Researcher: The target is a DUF6883 domain-containing protein, with this sequence: MKIPNNNLSFVADNKITEYLLSDIHEIGKHKADFFKRFGFDLSDVETFKYSLIQHSIDRDIEETKDSDFGIKYELKCEIKTPDDRNPCIVTVWIVENGQEEPKLVTAYPAK

The starting binder is an antibody Fv: VH: QVQLVQSGAEVKKPGASVKVSCKAFGYTFTDYAIHWVRQAPGQGLEWVGWINPKAGATNYAQKFQGRVTMTRDTSISTAYMELSRLRSDDTAVYYCARWDYREGALDIWGQGTMVTVSS VL: DIQMTQSPSSVSASVGDRVTIACRASESVAYFLNWYQQRPGKAPQLLIYAADDLESGVPSRFSGSGSGTDFTLTINSLQPEDFATYYCQQTYEDPLTFGGGTKLEIK

Backbone model:
Amino acid sequence: MKIPNNNLSFVADNKITEYLLSDIHEIGKHKADFFKRFGFDLSDVETFKYSLIQHSIDRDIEETKDSDFGIKYELKCEIKTPDDRNPCIVTVWIVENGQEEPKLVTAYPAK
Amino acid sequence: QVQLVQSGAEVKKPGASVKVSCKAFGYTFTDYAIHWVRQAPGQGLEWVGWINPKAGATNYAQKFQGRVTMTRDTSISTAYMELSRLRSDDTAVYYCARWDYREGALDIWGQGTMVTVSS
Amino acid sequence: DIQMTQSPSSVSASVGDRVTIACRASESVAYFLNWYQQRPGKAPQLLIYAADDLESGVPSRFSGSGSGTDFTLTINSLQPEDFATYYCQQTYEDPLTFGGGTKLEIK
């Protein structure tokens, strides 16, 4: 099963620049170090955004969780990377109450 | 060889401020965040915040926002935590700890600094 | 904020026993869960990071398991130096909250 409305998947630029590829955010640095090793870079935010959105289209729901603010979906595994190694990751998306589009919450390497 | 050494115990009155230091040895200070964690007597651990020593960026737990300031002096490999408008429930041991972002964990801890707030 | 709940709050055990300590998160923290040991009067020490990875120098009798919301620290063949308080910590999102602790006492 795919997440609903994944043709509307949305990734905020600041999620990438301030967290997922940030050298400054101390908690996000681990995730940033991982993604940079596979060829993602702050000089081309659009490539990372595209790969995250494509992950939401291509991957099946691994887990669904209700929350007070909407429904969260966890998707696994392979993400297309610039270096074609395509590692296994988890992306987490929320469809907020009263909204249609999935918004990226976070992404991190799968164990 | 890798260690964090903190300043000595402090006794303060309510309303005062305290500034605790944390000096790093045996590693490149600017490569690792410093987190501050406190422990009231007989109680558990409470996260206060972190500082990125290279950029000076900080993030604080909401309950300390407006009362805590974390700074550093990279020339002497030292981080600081200042807590203002002290109250009796700020009495605790204050730890600094090194964040290893590759592990995602606090791998080296200072010895702790007791701060006692009493009238 | 993500609340971390540890159980039991204390446990009495004998040298050689197998002890398990539970940690539950109020929402998923994936594998971003650490365990620390604090001996009386000492600073905490890292035991386990990323749910199940042993820190260098930690004896193999310690192990971690779990993901998402439910995590376990296991100590096999308890030793005298293991009588301490144990804390879990989530590192999924700020603030990096700790569990309330589990005190392991000698029987």

Where do they meet?

Modeller: Both the complexes and the binding outcomes are computed predictions, not measurements. H: and L: mark the binder's heavy and light chains, target residues have no prefix, and numbering is sequential along each chain.

The heavy chain covers the target loop around I24, E26 and I27 and the helical residues K29, H30 and D33. The light chain lies against I27, K31, Y108 and P109, and pairs acidic side chains with K72 and K111. This design is the first baseline.

Researcher: What does H:R102E/L:Y31F/L:D94G do?

Modeller: Predicted binding is weaker, so the baseline stays. Originally, the H:R102 backbone hydrogen-bonds to H30, L:Y31 bonds to the P109 backbone, and L:D94 grazes H25 and I27. Phenylalanine lacks tyrosine's hydroxyl, which may cost the P109 bond, but with three edits and no reliable model of the complex, the cause is open.

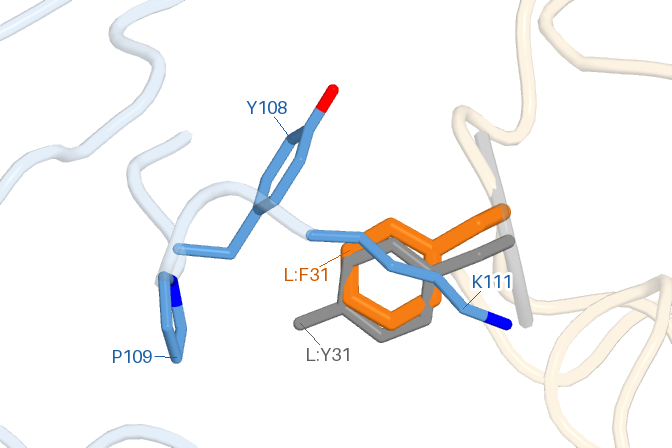
L:Y31F beside target Y108, P109 and K111, with the old side chain gray, the new one orange and target residues blue. Dashes in these pictures mark polar contacts in a single prediction; the description keeps to bonds found in a majority of the models.

Researcher: And H:W99R?

Modeller: It comes out behind in the prediction. The tryptophan hydrogen-bonds to the E26 backbone and rests on I27, while the variant cannot be placed with confidence. Arginine can donate hydrogen bonds too, but probably replaces the broad ring against I27 poorly.

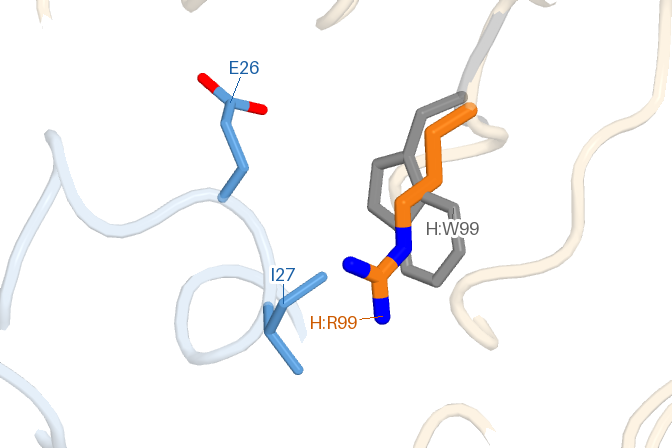
H:W99R overlaid on the earlier pose, with target E26 and I27.

Researcher: What about L:A50F?

Modeller: The modelled interaction gets much stronger, and this becomes the baseline. The backbone hydrogen bond to K111 remains, and the new ring reaches H30, plausibly covering surface that alanine leaves bare. Elsewhere, H:A55 gains contact with I24, and H:R102 loses its bond to H30.

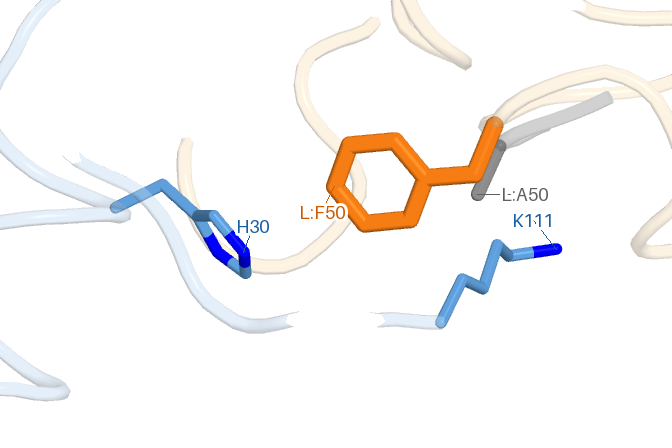
L:A50F with target H30 and K111.

Researcher: How does H:W99V fare?

Modeller: It is predicted to be very harmful, and no dependable pose emerges. Valine is hydrophobic, but it is short and its side chain cannot bond to the E26 backbone, so a greasy residue near I27 seems insufficient.

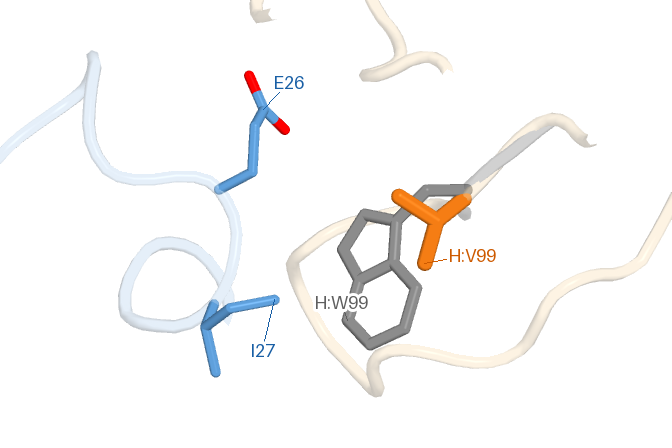
H:W99V superimposed on the earlier pose, near target E26 and I27.

Researcher: What happens with H:W50Y/L:S28E/L:D52I?

Modeller: Predicted binding is far weaker. In the baseline, H:W50 spans H25, E26 and I27, L:S28 brushes E74, and L:D52 forms a salt bridge with K111. The edits shrink a ring, put an acid near an acid and remove a charge pair. Any could contribute, and the new contacts are uncertain.

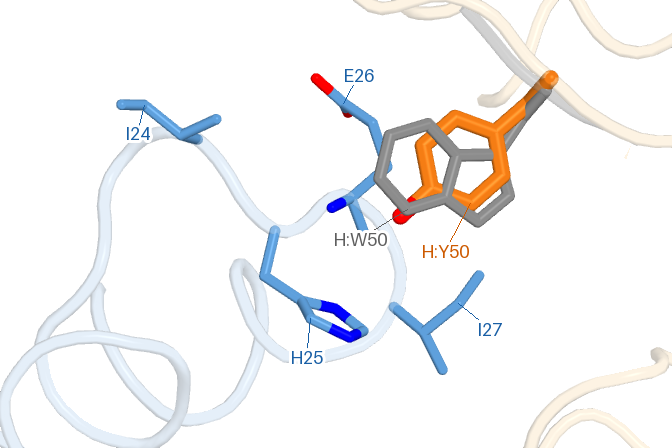
H:W50Y laid over the earlier pose, with target I24, H25, E26 and I27.

Researcher: And L:E27R/L:S28G/L:D94Y?

Modeller: That trial falls far behind in the prediction, without a trustworthy pose. L:E27 pairs with K72, whereas the other two positions only skim the target. Arginine facing lysine suggests repulsion, though the trial does not isolate that edit.

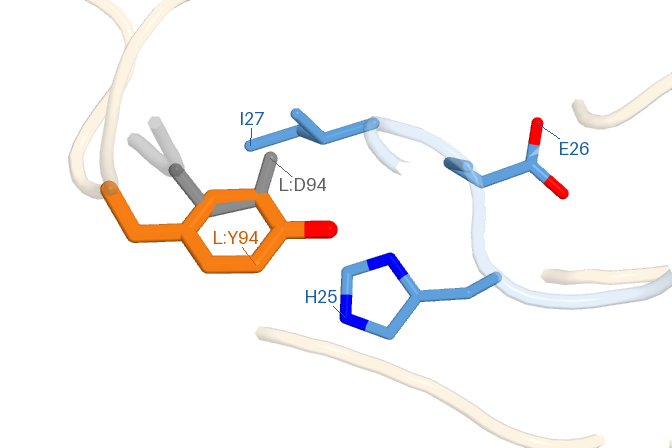
L:D94Y near target H25, E26 and I27.

Researcher: What does H:W99G give?

Modeller: Much weaker predicted binding, with no settled placement. Glycine has no side chain to cover I27 or bond to the E26 backbone, and it may also loosen CDR-H3.

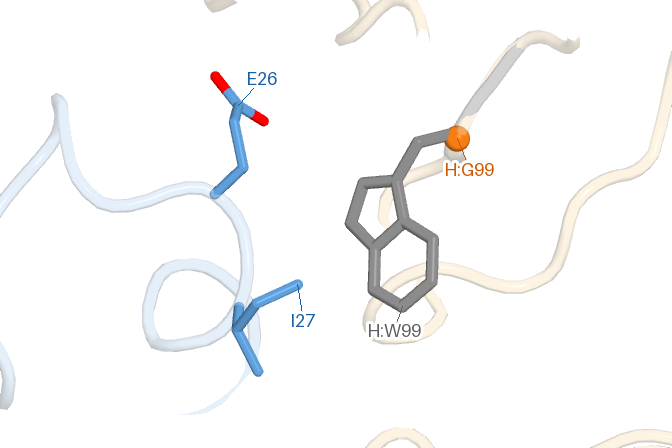
H:W99G overlaid on the earlier pose, beside target E26 and I27.

Researcher: How about L:D52N/L:Y92F/L:D94E?

Modeller: The set is predicted to be helpful and joins L:A50F in the baseline. L:N52 holds K111 by a hydrogen bond instead of a salt bridge. In CDR-L3, L:F92 keeps T106 and adds Y108, while the longer L:E94 settles against I27. L:S28 also gains a hydrogen bond to E74. Closer packing may explain the gain, but no single edit can take the credit.

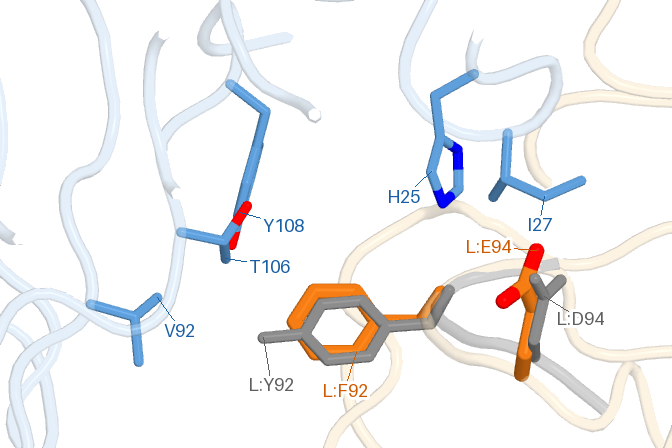
L:Y92F/L:D94E with target H25, I27, V92, T106 and Y108.

Researcher: What is the effect of L:F32W?

Modeller: The modelled interaction gets weaker, so phenylalanine stays. Both rings lie against K31 and Y108, and tryptophan also reaches H30. The contacts do not explain the loss, though the bigger ring may fit less comfortably.

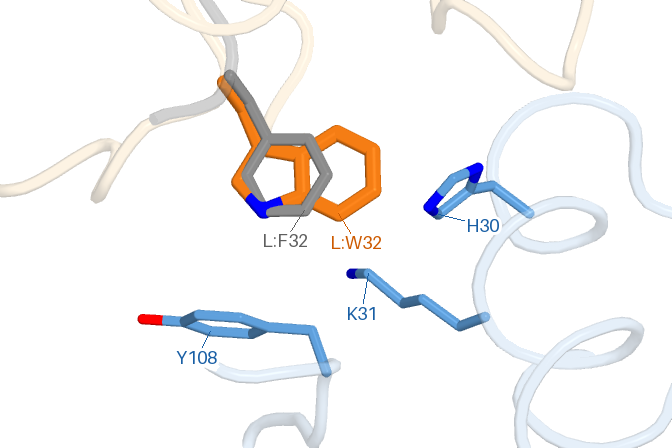
L:F32W among target H30, K31 and Y108.

Researcher: And H:W50S?

Modeller: It is predicted to be very harmful. Tryptophan in this CDR-H2 position covers H25, E26 and I27, whereas serine makes no lasting contact, and H:A55 loses I24 too. A small polar group apparently leaves this target loop unsupported.

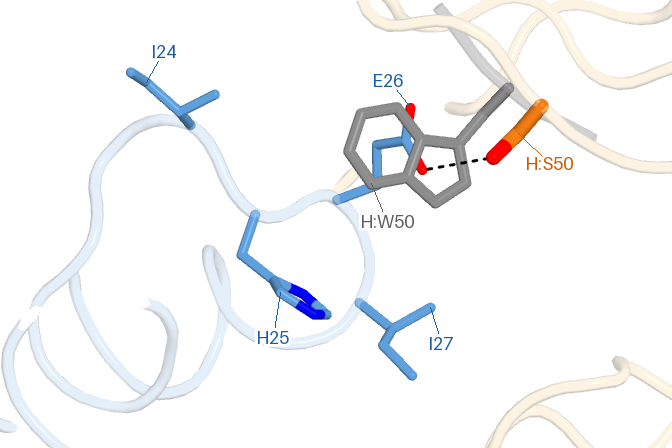
H:W50S with target I24, H25, E26 and I27.

Researcher: What comes of H:Y101K/L:Y31M/L:E94H?

Modeller: Predicted binding is much weaker, and the variant's position is unresolved. In the baseline, H:Y101 lies against K29 and D33, L:Y31 meets Y108, P109 and K111, and L:E94 touches I27. Losing two aromatic rings could be costly, but the three effects cannot be separated.

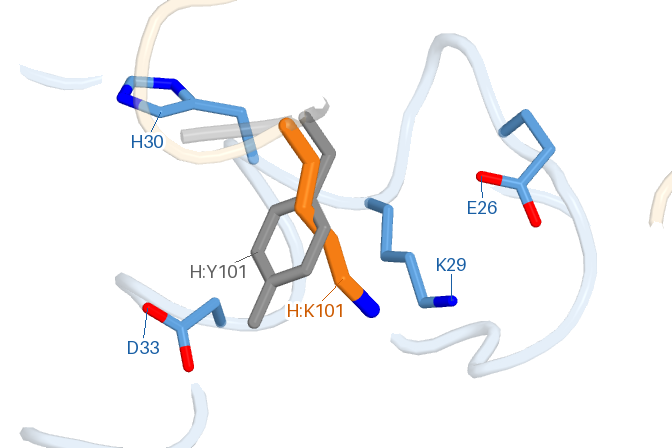
H:Y101K laid over the earlier pose, with target E26, K29, H30 and D33.

Researcher: What about the reversion L:N52D?

Modeller: It is predicted to be harmless, with essentially no change, and the baseline keeps asparagine. The salt bridge to K111 returns in place of the hydrogen bond, so either seems adequate. This suggests the earlier gain comes from L:Y92F, L:D94E or both.

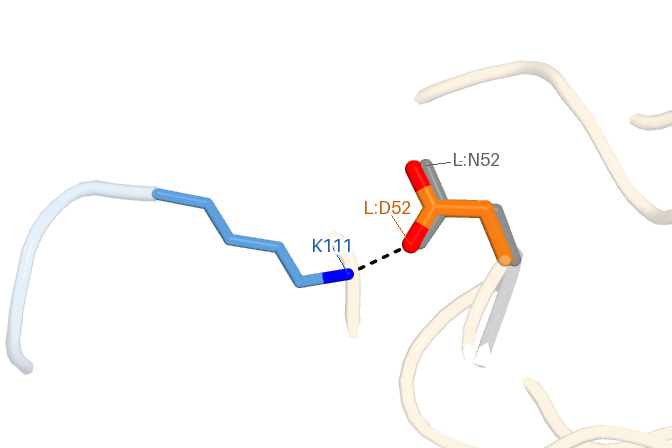
L:N52D beside target K111.

Researcher: How does H:P53L do?

Modeller: It comes out ahead in the prediction and is carried forward. Neither proline nor leucine makes consistent contact with the target, so contacts offer no explanation. Replacing proline might let CDR-H2 sit more favorably, but that is conjecture.

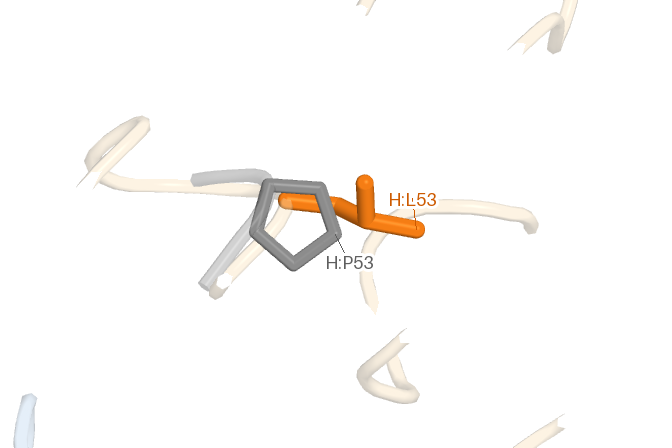
H:P53L, with no target residue close enough to draw.

Researcher: And L:Y31W/L:F50A/L:N52D?

Modeller: Predicted binding is weaker, and the baseline holds. L:W31 keeps K111 and the P109 backbone bond, but trades packing against Y108 for H30 and P109. L:A50 loses H30, and L:D52 restores the salt bridge. Elsewhere, H:W99 adds packing with E26, and the H:R102 and L:S26 backbones bond to H30 and K65 respectively. Given the earlier single edits, losing L:F50 is a likely cost, while the effect of L:Y31W remains unclear.

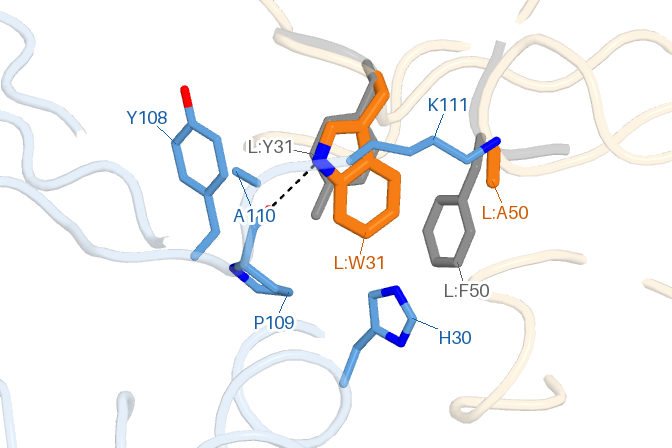
L:Y31W/L:F50A with target H30, Y108, P109, A110 and K111.

Researcher: What does H:W50R/H:N52K/L:E94I do?

Modeller: The modelled interaction gets far weaker, and no convincing arrangement appears. The edits replace the ring spanning H25 to I27, the asparagine that hydrogen-bonds to E26 and the I24 backbone, and the glutamate against I27. Positive charges might seem suited to E26, but here they probably cannot make up for the lost shape and hydrogen bonds.

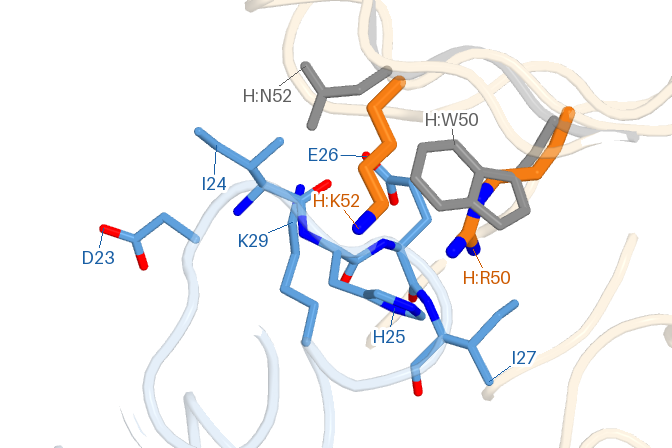
H:W50R/H:N52K overlaid on the earlier pose, with target D23 to I27 and K29.

Researcher: How about H:W50L?

Modeller: It is predicted to be harmful. Leucine retains E26 and I27 but loses H25, and H:A55 again loses I24. The penalty is milder than with serine, consistent with a hydrophobic side chain doing part of the ring's job.

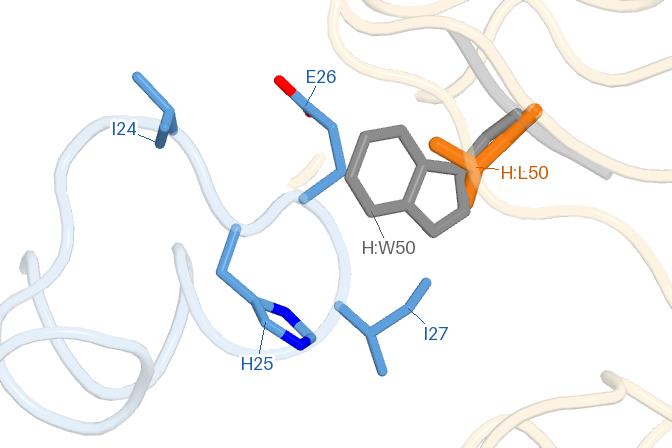
H:W50L beside target I24, H25, E26 and I27.

Researcher: And H:Y101N?

Modeller: It lands far behind in the prediction. In the present baseline, this CDR-H3 tyrosine lies across K29, H30 and D33. Asparagine keeps K29 and hydrogen-bonds to D33 but loses H30. The new bond seems a poor exchange for a ring covering the helix.

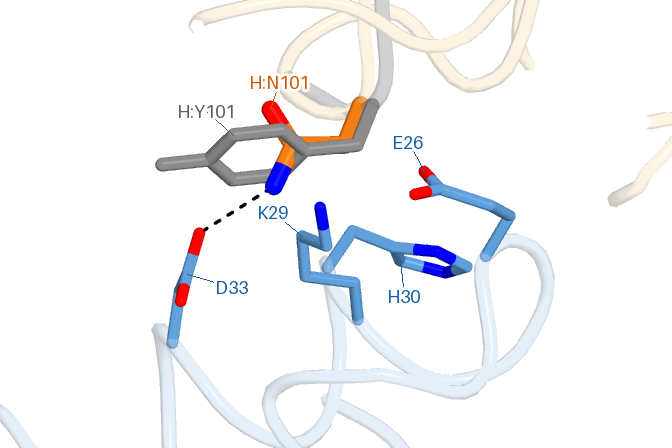
H:Y101N with target E26, K29, H30 and D33.

Researcher: What about H:Y101K alone?

Modeller: Predicted binding is much weaker, with no reliable pose. Lysine could in principle pair with D33, but it would be near K29 and lacks a flat face for the helix. As with asparagine, the missing ring is a plausible cause.

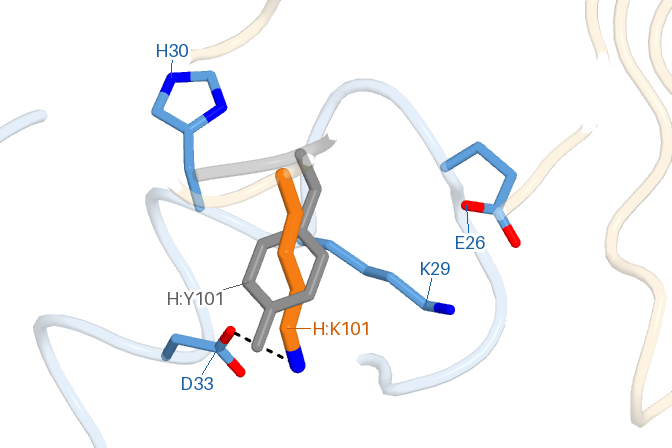
H:Y101K near target E26, K29, H30 and D33.

Researcher: Which design is best overall?

Modeller: The one carrying H:P53L/L:A50F/L:D52N/L:Y92F/L:D94E, with a confidently modelled interface and far stronger predicted binding than the start: VH: QVQLVQSGAEVKKPGASVKVSCKAFGYTFTDYAIHWVRQAPGQGLEWVGWINLKAGATNYAQKFQGRVTMTRDTSISTAYMELSRLRSDDTAVYYCARWDYREGALDIWGQGTMVTVSS VL: DIQMTQSPSSVSASVGDRVTIACRASESVAYFLNWYQQRPGKAPQLLIYFANDLESGVPSRFSGSGSGTDFTLTINSLQPEDFATYYCQQTFEEPLTFGGGTKLEIK

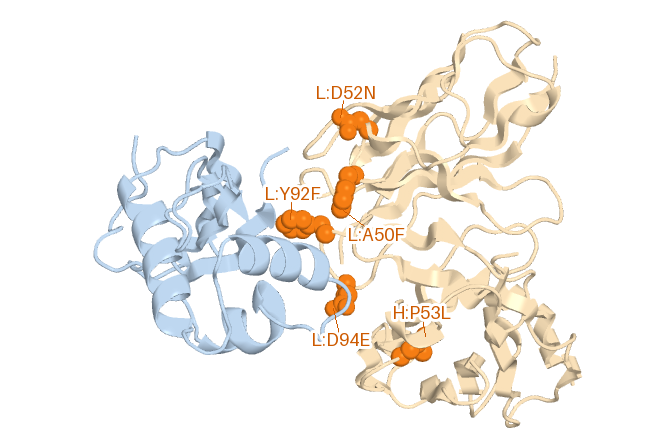
The whole final complex, with the target pale blue, the binder pale orange and side chains that differ from the start as orange spheres.

Researcher: What does this target want from a binder?

Modeller: The predictions favor aromatic cover over the target's loop and helix: tryptophan at H:50 and H:99 around E26 and I27, tyrosine at H:101 across K29 to D33, and phenylalanine at L:50 against H30. At L:32, phenylalanine does better than tryptophan, and at H:53, leucine beats proline without a steady contact. L:F92 on T106 and L:E94 on I27 are favored together, while L:52 can meet K111 with asparagine or aspartate.

The predictions also support keeping the hydrogen bonds of H:N52 and L:Y31 and the L:E27 salt bridge, though that evidence comes only from combined edits. They disfavor small, aliphatic or positively charged replacements for the heavy chain's three interface rings, and they give no reason to assume that an extra contact makes a better design.